The starting design was a 70-residue minibinder that lay against a bacterial acyl-CoA thioesterase with one strand and one helix. All structures and outcomes described here came from computation, not measurement.

Target sequence: MGKTFKTELQVRSYELDFYGHVNNAIYLNYLEYARGNYLEQVGFSFKGLIKQDVYLLVARVEMDYKAPAHMSDWLEIEGFIEKFGTKSLVFRQIIRNRTSAELVLDARSTLVFVNGKRKTIPIPDNFKEKFL

Starting binder: GERLGVRVTIEQFENPEGKIDARLKIKVYPAGASPDEPDLLDSYDFSGFENFDSLKYALRFIFFFIFFFR

In silico complex, binder last:
């Protein structure tokens, strides 16, 4: 298991559904935001990767919904790379509610590395080193 | 109250016609059960989305009861 990363956010009113829970699709936005934040924590960014003709495509997301979240809850999004392939990786991301102390969501996202012509490429070694 | 477990799986892939296809699967199962077990309460499979963005948009309107209510 490589390095573990954390980021936090507070639920906003416009992210809620009719029942006052975070809309189920909004969790995808949270996971994406957190991954961008993790890259920045190790000195990478999506912009920097694109400059090197490196793109990350989401091939699969699997989300296990455990508990709802509500307006003004503080969510902690912990993430780590669970598995490295040659050209892909699996990010495991776990969302915990710091306000209610509940596990909210457990997710696995499969990302594939491609170049600007959408051809698969190996994970760059300097990327791998930053997440080990 | 009894909570339900919900697993949402989103994939995108190249279909046999050479086009990108995105698929959304939803599994609903009893609290305490595993989504990998055969004891499903409901299962939904939606395909034909052009990409993740259109699927995300549709997911905003697919209400599944994430009971953790109460």
């Amino acid at each position: 298991m490589g390095k573990t990363f954390k980021t936090e956010l507070q639920v906003r009113s416009y992210e809620l559904d009719f029942y006052g829970h975070v809309n189920n699709a909004i969790y995808l936005n949270y996971l994406e935001y957190a991954r961008g934040n993790y890259l920045e924590q190790v000195g990478f960014s999506f912009k920097g990767l694109i400059k090197q003709d490196v793109y990350l495509l989401v091939a699969r997301v699997e989300m296990d919904y455990k508990a709802p979240a509500h307006m003004s809850d503080w969510l902690e999004i912990e993430g780590f790379i669970e598995k490295f392939g040659t050209k892909s990786l699996v990010f495991r991301q776990i969302i915990r509610n710091r306000t209610s102390a509940e596990l909210v969501l457990d997710a696995r996202s499969t990302l594939v590395f491609v170049n600007g012509k959408r051809k698969t490429i190996p994970i760059p070694d300097n990327f791998k080193e930053k997440f080990l | 109250g009894e909570r339900l477990g919900v697993r949402v799986t989103i994939e995108q892939f190249e279909n046999p016609e050479g086009k990108i296809d995105a698929r959304l699967k939803i599994k609903v199962y009893p609290a305490g059960a595993s989504p990998d077990e055969p004891d499903l309460l409901d299962s939904y499979d939606f395909s034909g989305f052009e990409n993740f963005d259109s699927l995300k948009y549709a997911l905003r309107f697919i209400f599944f009861f994430i009971f953790f209510f109460r």

The binder's first strand paired with a target strand, with V6, V8, I10 and Q12 forming backbone hydrogen bonds to the target's Y65, M63, V61 and A59. Binder R7 made salt bridges to target E62 and D64, and binder E11 to target R60. From the binder's helix, F52, K56, L59 and R60 reached target V58 and the stretch from N23 to N29.

The first variant, V8A/T9I/F52Y, was predicted to be helpful and became the incumbent, the design to build on and beat. Binder A8 kept its backbone bond to target M63 but stopped packing against it. Position 9 moved its contact from target R60 to E62, where binder R7 no longer packed, and Y52 rested on target V58 as phenylalanine had. No single substitution could be credited.

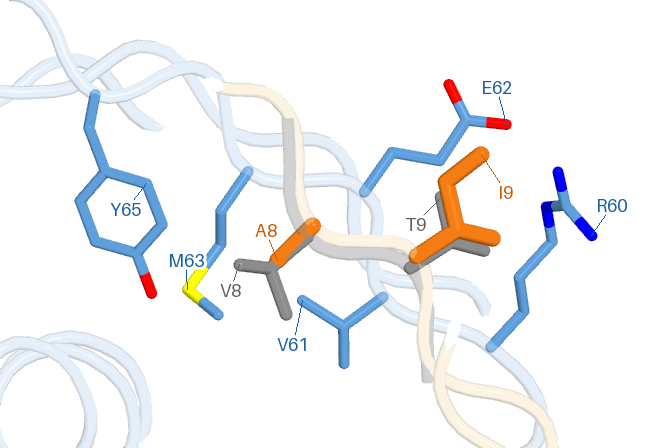
V8A and T9I near target R60, E62, M63 and Y65, with old side chains gray, new ones orange and target residues blue. These views use one predicted model apiece and draw its polar contacts as dashes; only those that persist from model to model count as bonds in the text.

Y52N/R60K/F63Y was predicted to be very harmful and was dropped. In the binder's helix, the small, polar N52 lost target V58, K60 gave up target A25 and the backbone hydrogen bond to N23, and Y63 kept target N24 but lost Y65. The helix's hold probably weakened in several places at once.

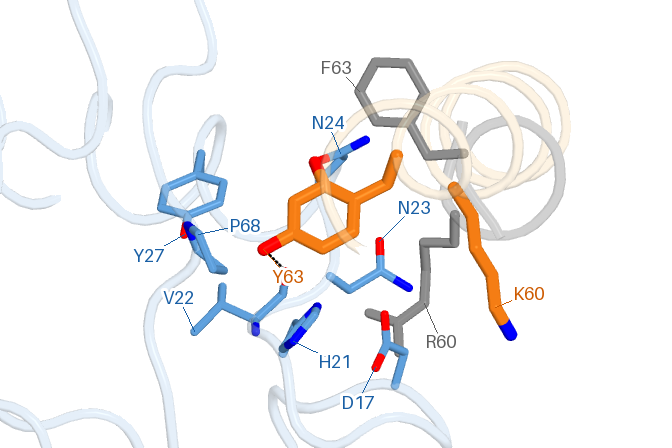
F63Y and R60K near target H21, N23 and N24.

I20L/L59Y was predicted to be helpful, and both substitutions were carried forward. Binder L59 had packed only against target A25, whereas tyrosine spread across N24, A25 and L28 and hydrogen-bonded to target Y65, suggesting that this spot suited a ring with a polar tip. On the binder's second strand, L20 reached target R118. Binder K56 also gained a salt bridge to target E32, and binder R60 a contact with target I26.

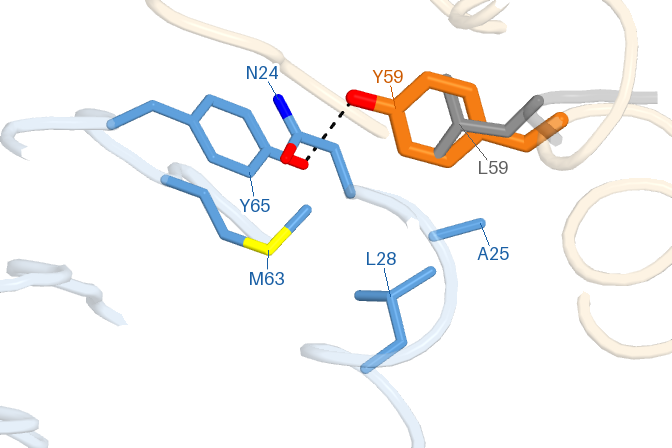
L59Y among target N24, A25, L28, M63 and Y65.

The prediction for R3Y/E14R/F64T was that it was harmless but no improvement, so the incumbent stayed. Binder loop position 3 traded a salt bridge with target E102 for packing on P68. Position 14 lost a faint contact with target R118, and T64 only grazed target D17 and Y19, where phenylalanine had packed on F18 and Y19. These outlying contacts seemed replaceable.

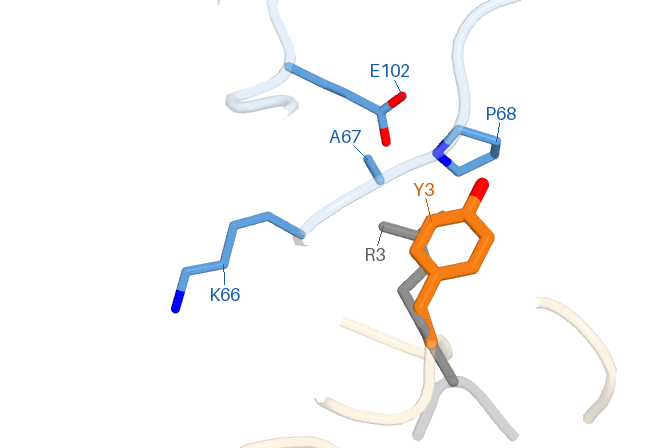
R3Y near target K66, A67, P68 and E102.

Q12Y/Y59W was rejected, as it was predicted to be strongly harmful. Binder Y12 preserved the strand pairing but lost glutamine's hydrogen bond to the backbone of target V58. W59 still bonded to target Y65 but left L28, and binder L20, Y52 and K56 all lost packing. The larger rings may have disturbed the surrounding fit.

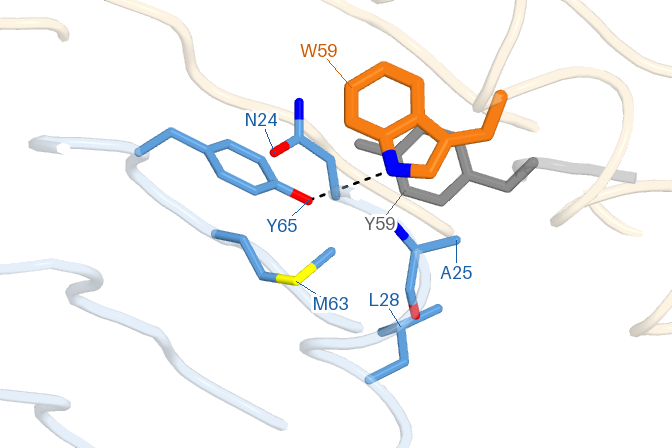
Y59W among target N24, A25, L28, M63 and Y65.

G5E/F68K, predicted to be helpful, became the new incumbent. Glycine at position 5 of the binder's first strand had made no stable contact, while glutamate packed against target K66 and paired with its positive charge. In a binder loop, K68 lay on target Y19 as phenylalanine had. The new salt bridge was a plausible source of the gain, though it was not isolated, and binder R7 lost its bridge to target E62.

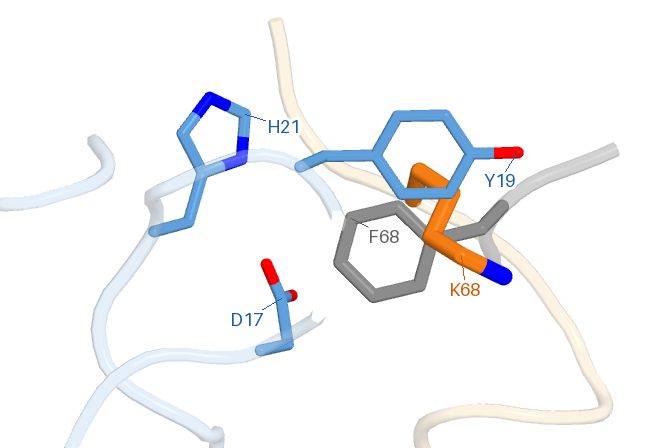
F68K near target D17, Y19 and H21.

V6E/F67D/F69Q was predicted to be harmless, with no gain to carry forward. Binder E6 kept valine's backbone bond and packing with target Y65 and added a hydrogen bond to N24, while binder R7 stopped packing on target D64. Loop positions 67 and 69 had little or no contact to lose.

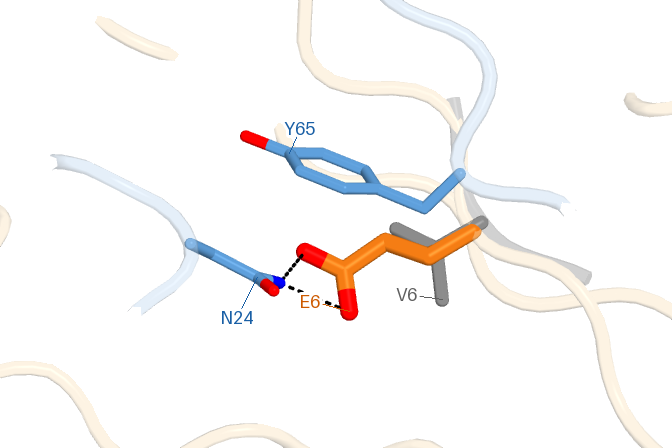
V6E beside target N24 and Y65.

With P38A/F67D the prediction was neutral, and the incumbent remained. Neither binder loop position held a lasting contact with the target before or after, which probably explained the tolerance.

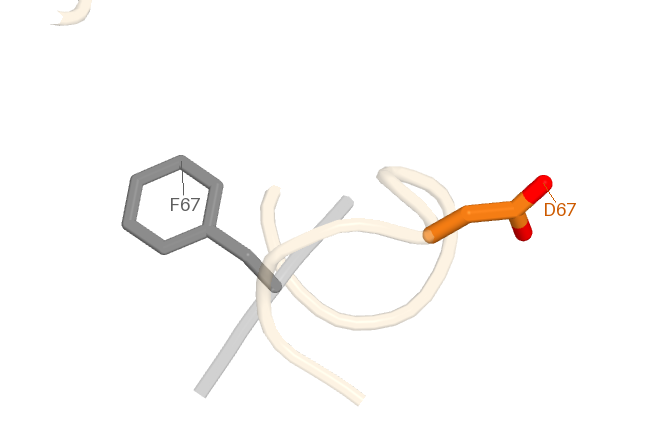
F67D, with the old binder overlaid on the new pose and no target residue near enough to draw.

Y52L/K56L was predicted to be harmful and was not kept. Leucine at binder position 52 lost target V58. Binder K56 had laid its carbon chain on target L28 while its amine engaged N29 and E32, but leucine, with no polar group, merely brushed A25 and L28. New contacts from binder Y59 and F63 apparently did not compensate.

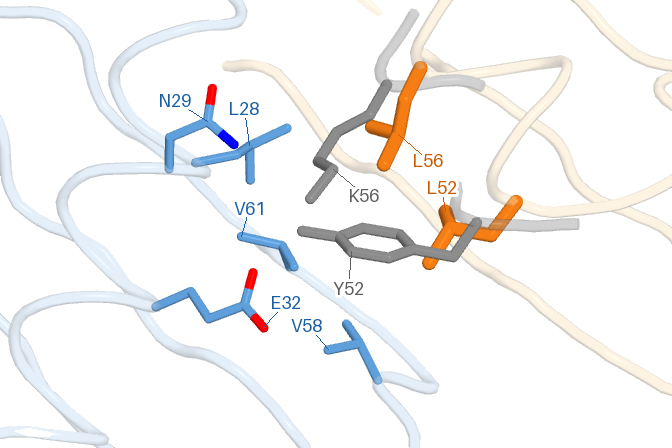
K56L and Y52L near target L28, N29, E32 and V58.

V6E/D45N was predicted to be severely harmful and was discarded. Binder E6 retained its contacts with target Y65, and position 45, on the third strand, had no stable target contact in either form. Elsewhere, binder Y59 lost packing on target N24 and A25, and binder L20 on target R118. The earlier tolerance of V6E cast suspicion on D45N or the combination, but contacts at the substituted sites did not explain the result.

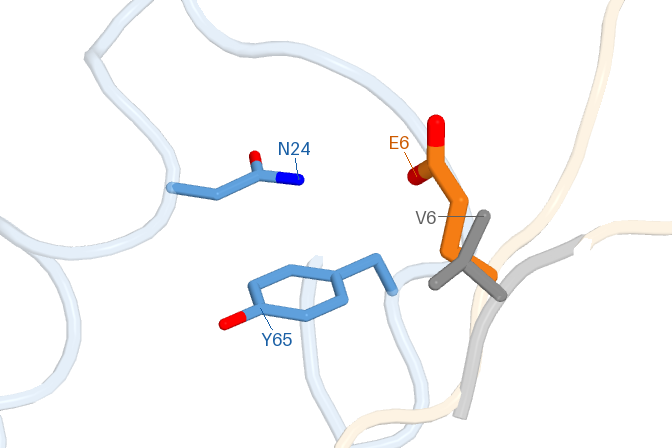
V6E with target N24 and Y65.

The incumbent also outlasted R7E/F64L, which was predicted to be harmful. Reversing the charge at binder position 7 replaced a salt bridge to target D64 with neighbouring negative charges. L64 exchanged light contacts with target F18 and Y19 for packing on D17. Repulsion at position 7 was the likelier cause.

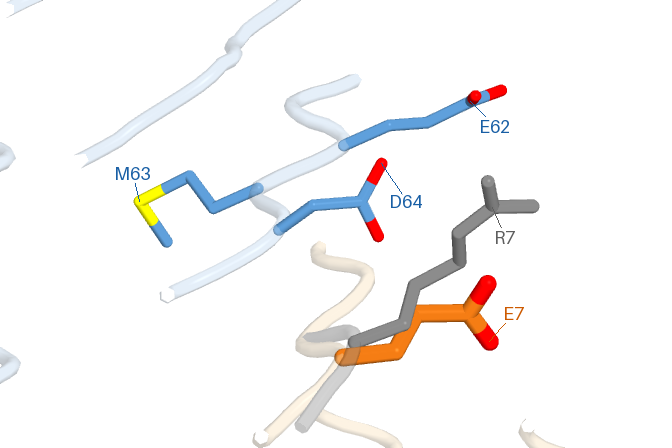
R7E beside target E62, M63 and D64.

I9Y/Y52F was predicted to be very harmful and was set aside. Binder Y9 still lay against target E62, F52 kept target V58 and added L28, and binder I10 gained packing on target V61. These contacts did not account for the decline, a reminder that more contact need not mean a better design.

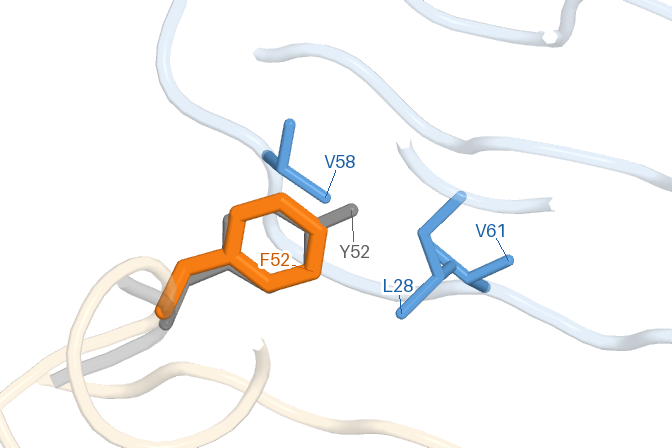
Y52F near target L28, V58 and V61.

E11D/F64P came out as harmless in the prediction, without displacing the incumbent. The shorter binder D11 still formed the salt bridge to target R60, suggesting that charge mattered more than length there. Proline often disrupts helices, but position 64 lay near the end of the binder's helix and touched the target only lightly. Binder I66 and F67 picked up new contacts.

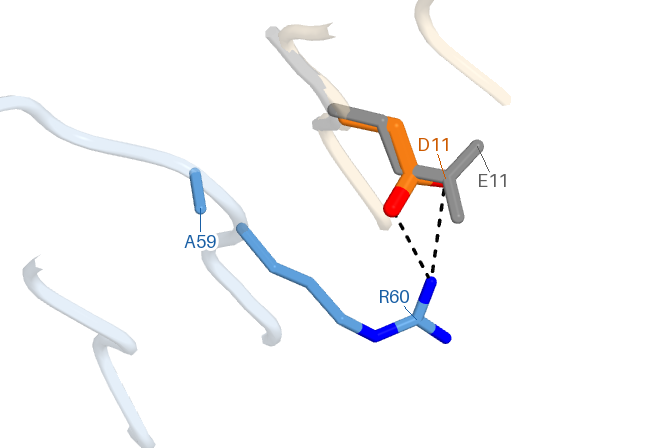
E11D beside target A59 and R60.

E5I/I10V/L20W was predicted to be harmful and went no further. Binder I5 lost the packing and salt bridge with target K66, and the bulky W20 only skimmed target L57 and R118. V10 kept isoleucine's contacts, though binder K56 lost its hydrogen bond to target N29. The missing charge pair and looser packing at position 20 may both have contributed.

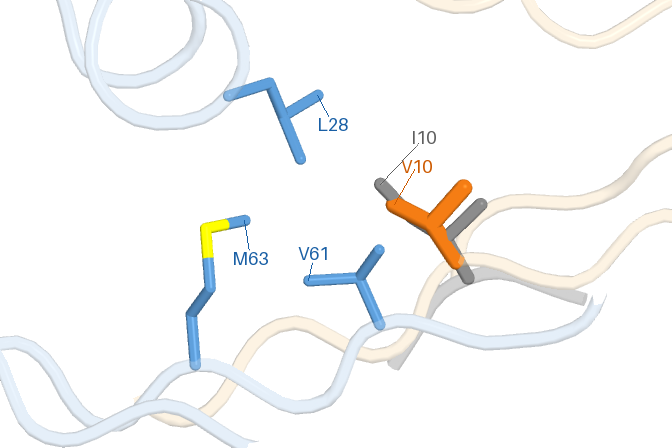
I10V near target L28, V61 and M63.

R3K/K56R/Y59D, predicted to be highly harmful, left the incumbent in place. The binder shifted on the target, and none of the new side chains held a stable contact. Position 3 had contributed little, but K56 and Y59 had tied the helix to target N24, A25, L28, N29, E32 and Y65. Aspartate could not supply tyrosine's broad surface, a likely factor, although the shift made arginine hard to judge separately.

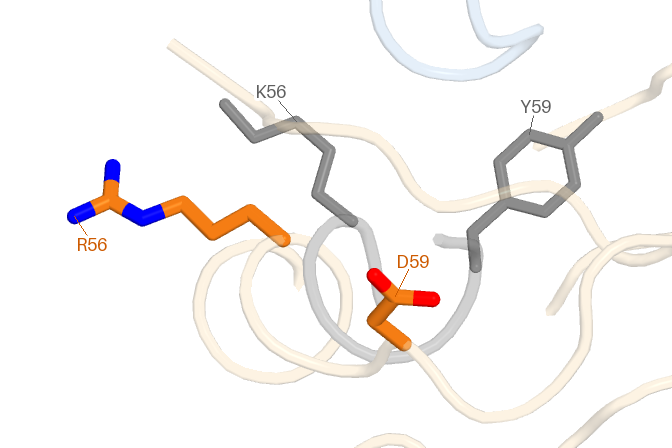
Y59D and K56R, with the old binder overlaid on the new pose and no target residue near enough to draw.

R7V/I10V was predicted to be harmful and was not adopted. Binder V7 packed against target E62 and D64 but could not form a salt bridge, and binder E5 now sat near the like charge of target D64. V10 lost target L28, and binder K56 again lost its bond to target N29. Either substitution could have been responsible.

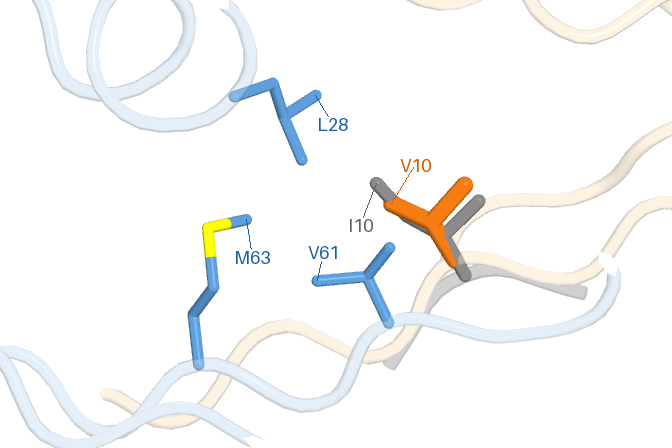
I10V with target L28, V61 and M63.

The best design overall carried G5E/V8A/T9I/I20L/F52Y/L59Y/F68K. It was predicted to be far better than the start, and its interface was modelled with confidence.

Final binder: GERLEVRAIIEQFENPEGKLDARLKIKVYPAGASPDEPDLLDSYDFSGFENYDSLKYAYRFIFFFIFKFR

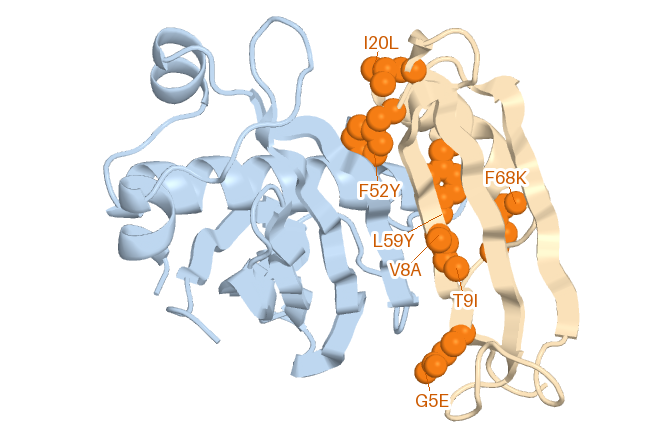
The final complex, with the target pale blue, the binder pale orange and side chains that differ from the start as orange spheres.

Against this target, the predictions favored a binder strand paired through the backbone at positions 6, 8, 10 and 12, with side chains that complemented the target's charges. That meant glutamate at 5 for target K66, arginine at 7 for target D64 and either acidic residue at 11 for target R60. Alanine at 8, isoleucines at 9 and 10 and glutamine at 12 completed the favored strand, with leucine at 20 against target R118.

On the binder's helix, they favored tyrosine at 52 against target V58, lysine at 56 spanning target L28, N29 and E32, and tyrosine at 59 covering target N24, A25 and L28 while bonding to Y65. Binder R60 and F63 added contacts from target N23 to A25. Since substitutions always came in groups, these preferences remained inferences. The predictions disfavored variants that removed or reversed the strand's charges, replaced binder Y52, K56 or Y59, or put large rings at 9, 12 or 20, while the binder's loops and position 64 left the most room for change.